# Fitting a helical minibinder to ribosomal protein uS8

How can a helix grip a patch of strands and loops where nonpolar side chains lie among charged ones? Any polar group it covers loses water and needs a new partner. Small ribosomal subunit protein uS8 poses this problem for a 63-residue minibinder. All structures and binding outcomes here are computed, not measured.

Target sequence: MHDPIADMLIRIKNAGNAGKDLAEMPFSQLKESIAEVLFKQGYIASYAKKGKKVQKTLEIGIAYEGKKPRVADVARMSKPSRRFYVKAAEIKPIKNGYGLMVISTPKGIMTGNDARKAQVGGEALFKIW

Starting binder: DYEENKPKFLARMYNFVRRVLAEGDIDVEELKRKFVEENGEEAKPYLEYIPERLELVRERLRQ

This is the structural model for those sequences.
Amino acid sequence: MHDPIADMLIRIKNAGNAGKDLAEMPFSQLKESIAEVLFKQGYIASYAKKGKKVQKTLEIGIAYEGKKPRVADVARMSKPSRRFYVKAAEIKPIKNGYGLMVISTPKGIMTGNDARKAQVGGEALFKIW
Amino acid sequence: DYEENKPKFLARMYNFVRRVLAEGDIDVEELKRKFVEENGEEAKPYLEYIPERLELVRERLRQ
Repeated sequence: MHDPIADMLIRIKNAGNAGKDLAEMPFSQLKESIAEVLFKQGYIASYAKKGKKVQKTLEIGIAYEGKKPRVADVARMSKPSRRFYVKAAEIKPIKNGYGLMVISTPKGIMTGNDARKAQVGGEALFKIW
Repeated sequence: DYEENKPKFLARMYNFVRRVLAEGDIDVEELKRKFVEENGEEAKPYLEYIPERLELVRERLRQ
């Protein structure tokens, strides 16, 4: 079973470990929504949709802190084979600088902290630090 | 080509500005000059984005 979110995360991590400027992947609106959250939280330097009519790509600018990639590691939570849902009350706050959880909610893709504040639950997609 | 290279230079610009600001404050014109020194003449078309990248990084560092 293919996992496009896991593929996206692995490509970002691998590009950073290789010292590259960009990670490229097939475009989807879900990936773009995730990229927006990561960009606003400072985990990536940029994101852009690029490409020809039917072969669009998502290009992710890799963020660095000094010589070290900003993204140290990722952990997939919800998987196509086994979905993982959380209620708003089950979401624990995470301090800035200690990573974040990305969650898919009826109000959109957001951080776990934002979902808790908005009192919405959803599908916990992954953690990144 | 300008559009093809734009994502690369914008990513480099973000990381460059973050690195330079970690060393101390700097004005926009000096930042533009240093960016070209590091990336070569092909970086010049993207200098118009320096002010926006500078403000973005400053905001991120305040958080």

The binder's helix 1 runs across the target's strands and loops, while helix 3 meets the target's helical F39. Each round compares a binder mutation with the baseline, the best design so far.

## Y14S

Will the target be bound less tightly after Y14S? Yes, less tightly, the prediction says. Y14 in helix 1 rests against the target's A45, and with serine no reliable pose emerges. Serine is probably too small to replace the ring.

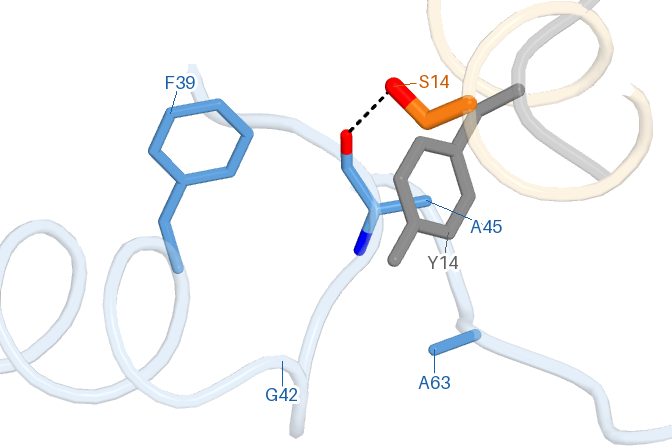
Y14S near the target's F39, G42, A45 and A63, with the old side chain gray, the new one orange and target residues blue. The close-ups each come from a single predicted structure, whose polar contacts are dashed; the description keeps to bonds found in a majority of the models.

## K8Y

Is the K8Y variant a poorer binder than the baseline? Yes, it is predicted to be far poorer. K8 in helix 1 lies against the target's acidic D21, whereas the tyrosine variant has no convincing placement. A bulky, neutral ring may be a poor substitute for a flexible positive chain.

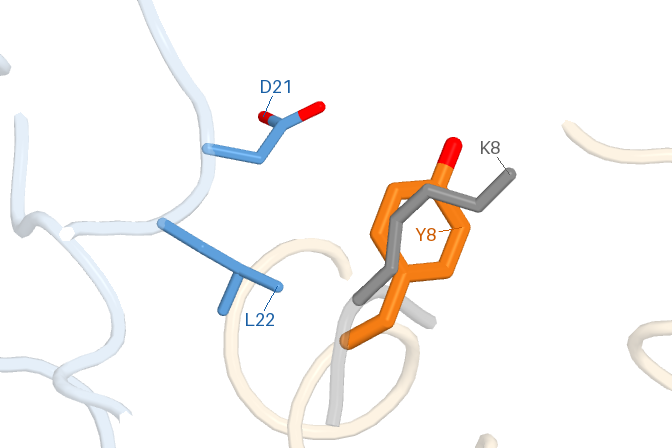
K8Y near the target's D21 and L22.

## Y14F

Does Y14F improve affinity for the target? No, predicted affinity drops. Phenylalanine still touches the target's A45 but lacks the hydroxyl. With serine also falling short, both ring and hydroxyl seem to matter, although the contacts reveal no partner for the hydroxyl.

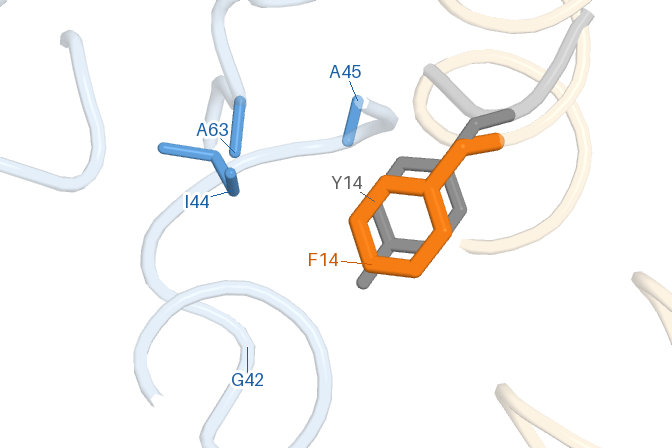
Y14F near the target's G42, I44, A45 and A63.

## L56K

Will L56K loosen the hold on the target? Yes, modelled binding is weaker. Like leucine, lysine at this helix 3 position touches the target's F39, but it brings a charge to a nonpolar contact. The binder's R60 also trades its hydrogen bond to the F39 backbone for one to the target's Q41 backbone.

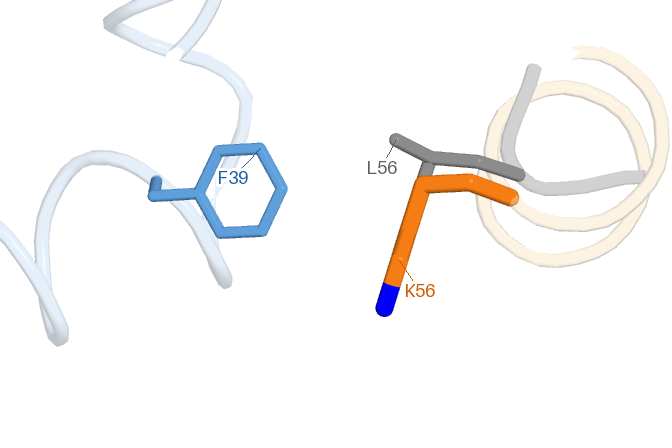
L56K beside the target's F39.

## K8E

Does K8E make a poorer binder than the baseline? Yes, a poorer one is predicted. Glutamate puts a negative charge near the target's D21, and the binder's R12 stops packing against that residue. Repulsion is a likely cause, and both mutations here suggest that lysine's charge is useful.

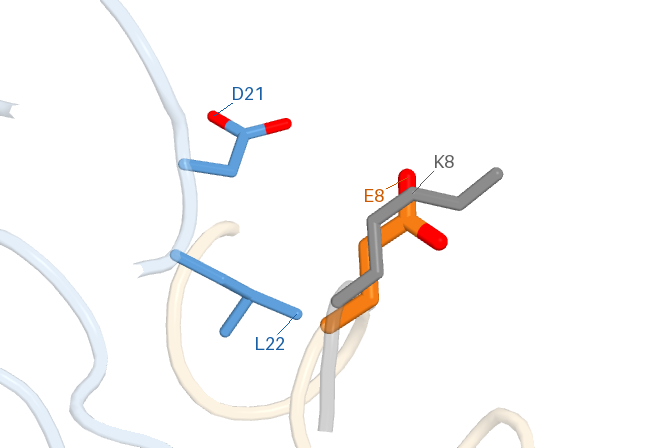
K8E near the target's D21 and L22.

## N15V

Does affinity rise with N15V? No, computed affinity falls sharply. N15 in helix 1 hydrogen-bonds to the backbone of the target's I62 and Y64 and packs against A63 and Y64. Valine's side chain cannot form hydrogen bonds, which may explain why the variant finds no dependable pose.

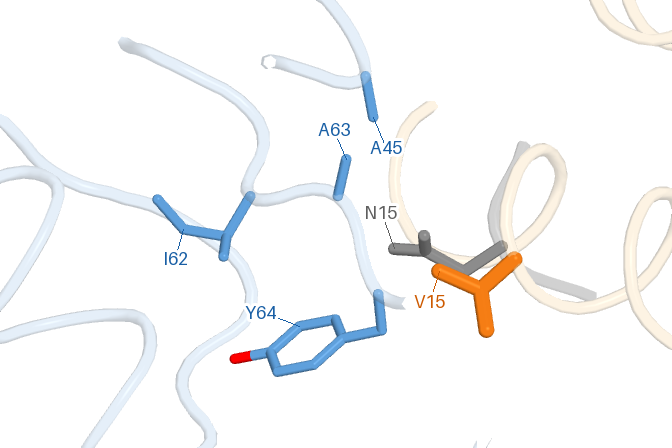
N15V, laid onto the earlier design's pose, near the target's A45, I62, A63 and Y64.

## E3A

Will the target be held less tightly after E3A? No, about equally tightly in the model. E3, early in helix 1, only grazes the target's K50. Alanine forms a backbone hydrogen bond to K50, so the acidic side chain appears dispensable.

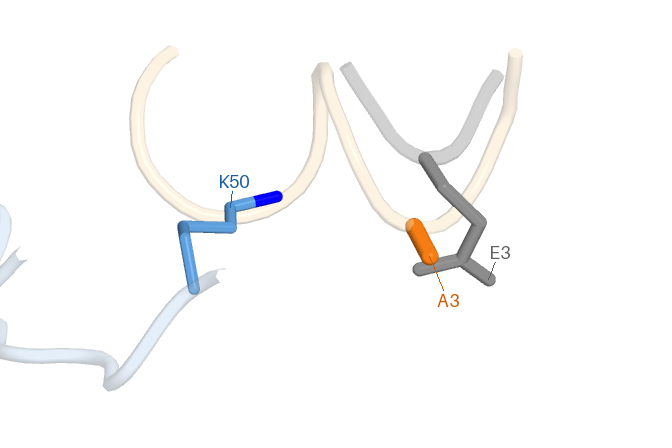
E3A beside the target's K50.

## P7S

Is the P7S variant a poorer binder? No, it is predicted to be roughly equivalent. P7 in helix 1 sits against the target's L22 and E59. Serine keeps the L22 contact and hydrogen-bonds to E59, apparently an even exchange.

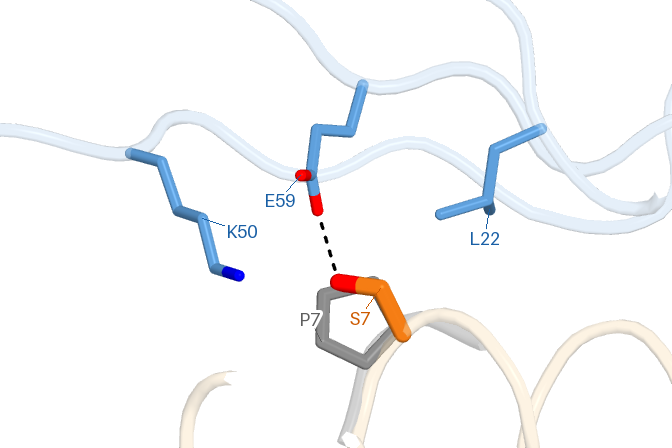
P7S near the target's L22, K50 and E59.

## L56V

Does L56V improve affinity? No, expected affinity is about steady. Valine preserves leucine's contact with the target's F39, suggesting that a smaller nonpolar side chain suffices. The starting design is still the baseline.

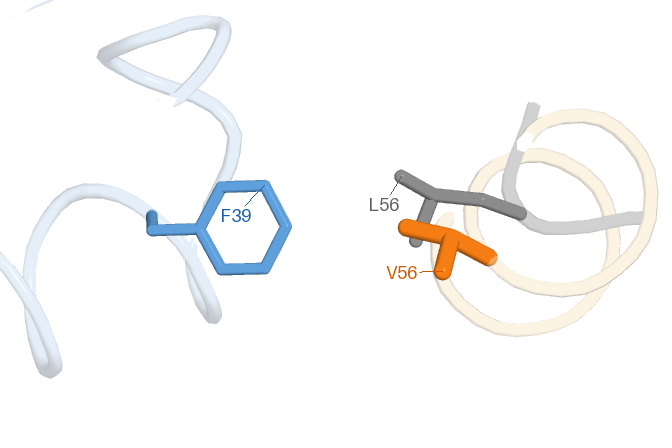
L56V beside the target's F39.

## P7E

Will binding be less tight after P7E? No, it is predicted to be far tighter, and P7E enters the baseline. Glutamate keeps proline's contacts with the target's L22 and E59, reaches A48 and hydrogen-bonds to S46. Elsewhere, the binder's Y14 gains contact with the target's A63. Broader coverage of the strands plausibly outweighs the cost of placing an acid near E59.

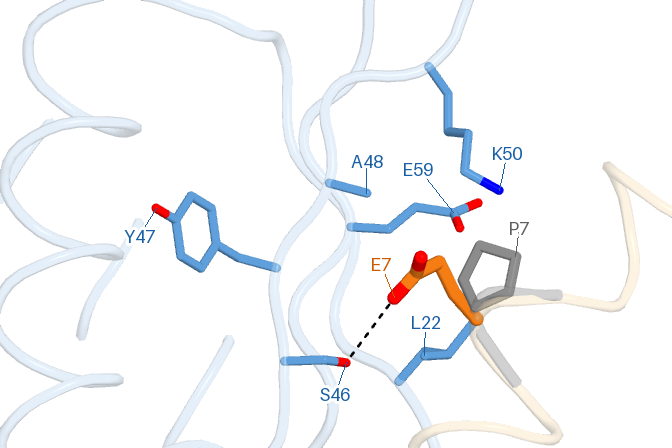
P7E among the target's L22, S46, Y47, A48, K50 and E59.

## R18F

Is the R18F variant a poorer binder than the baseline? Yes, poorer by prediction. R18 in helix 1 forms a salt bridge with the target's E65, while phenylalanine merely brushes Y64 and E65. Losing the charge pair probably accounts for the decline.

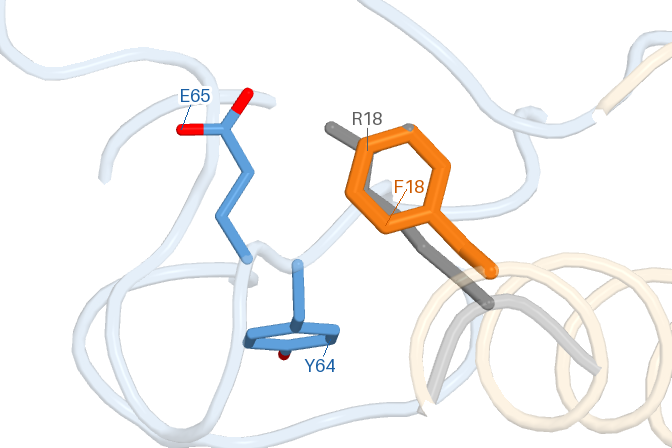
R18F near the target's Y64 and E65.

## L56Y

Does L56Y raise affinity for the target? No, modelled affinity drops steeply. Tyrosine keeps leucine's contact with the target's F39 and adds a hydrogen bond to its backbone. However, the binder's R53 and R60 lose their bonds to the target backbone at A45 and F39, respectively. The large ring may disturb its neighbours' fit.

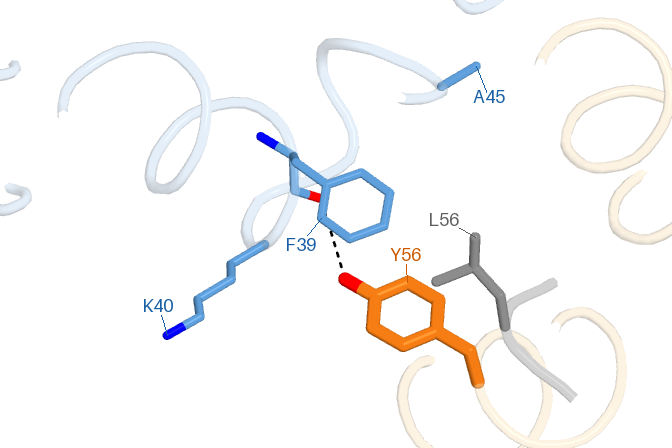
L56Y near the target's F39, K40 and A45.

## I50M

Will the target be bound less tightly after I50M? No, predicted binding is tighter, and I50M joins P7E in the baseline. Neither side chain at this helix 3 position touches the target consistently, so the contacts do not explain the gain. Packing within the binder is one possibility.

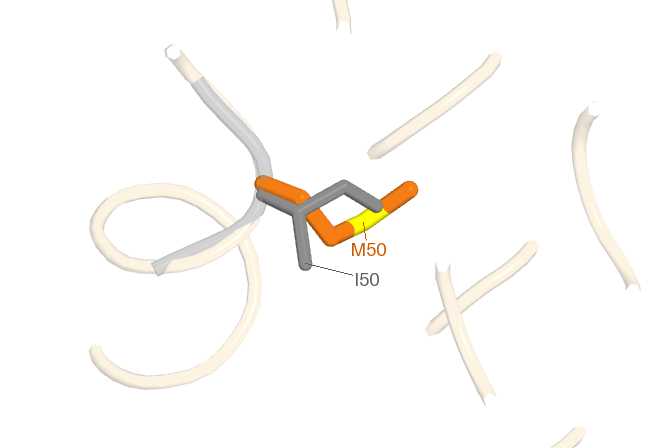
I50M, with no target residue close enough to be drawn.

## E7V

Does E7V give a poorer binder than the baseline? No, the prediction is for a comparable one, and E7 stays. Valine retains contact with the target's L22, A48 and E59, packs against S46 and Y47, and hydrogen-bonds to S46 through backbone. Negative charge therefore seems unnecessary. Both side chains reach S46 and A48, which proline and serine miss.

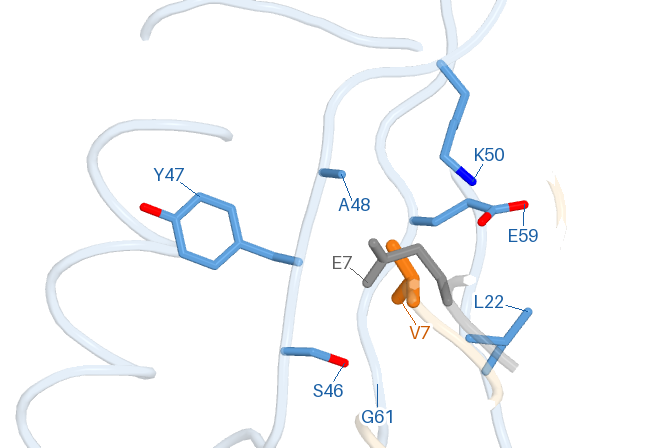
E7V among the target's L22, S46, Y47, A48, K50, E59 and G61.

## R53I

Does affinity improve with R53I? No, a large drop is predicted. R53 in helix 3 hydrogen-bonds to the backbone of the target's A45, whereas isoleucine makes no lasting contact. The binder's Y14 and R18 also lose some packing, so the arginine may help seat both helices.

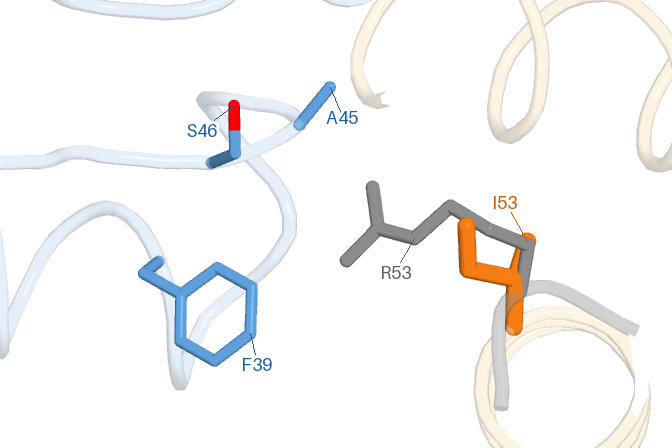
R53I near the target's F39, A45 and S46.

## R60G

Will R60G weaken the grip on the target? Yes, computed binding is much weaker. R60 in helix 3 hydrogen-bonds to the backbone of the target's F39 and I44 and lies against F39 and G42. Glycine gives up all of this, probably removing an anchor, and may also destabilize the helix.

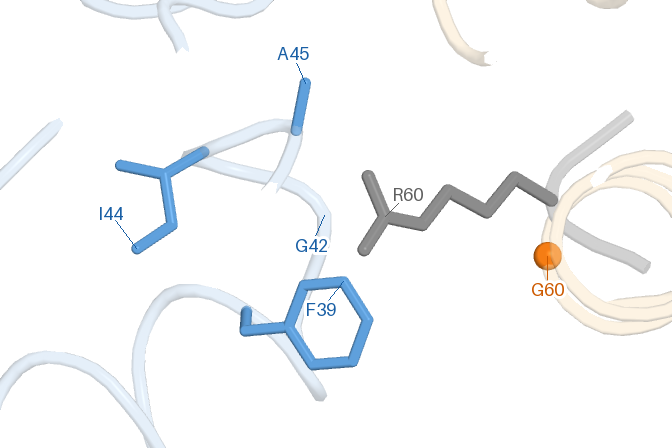
R60G near the target's F39, G42, I44 and A45.

## The resulting design

The best design carries P7E+I50M. It is predicted to bind far better than the start, with a confidently modelled interface.

Final binder: DYEENKEKFLARMYNFVRRVLAEGDIDVEELKRKFVEENGEEAKPYLEYMPERLELVRERLRQ

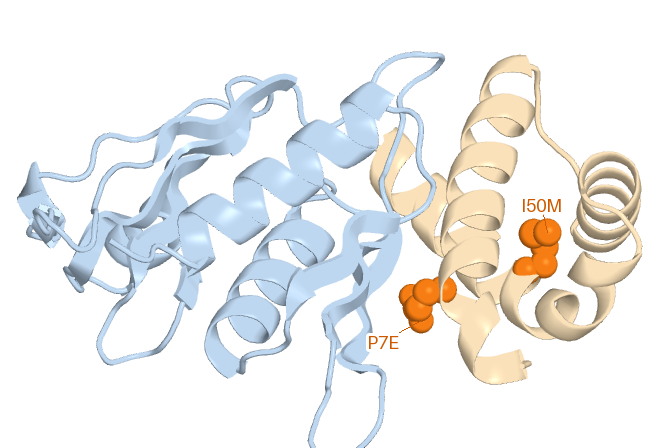
The whole final complex, with the target pale blue, the binder pale orange and the side chains changed by P7E+I50M as orange spheres.

## What this target wants

The predictions favor polar side chains that reach the target's backbone: binder N15 to target I62 and Y64, binder R53 to target A45, and binder R60 to target F39 and I44. They also favor positive charges facing target acids, with binder K8 at D21 and binder R18 at E65.

For packing, they favor glutamate or valine at binder position 7, covering the target's strands, tyrosine at 14 against the target's A45, and leucine or valine at 56 against the target's F39. Methionine is preferred at binder position 50, for reasons that remain unclear.

They argue against an acid or a ring at binder position 8, lysine or tyrosine at 56, trimming the ring or hydroxyl from 14, and giving up the polar groups at 15, 18, 53 and 60.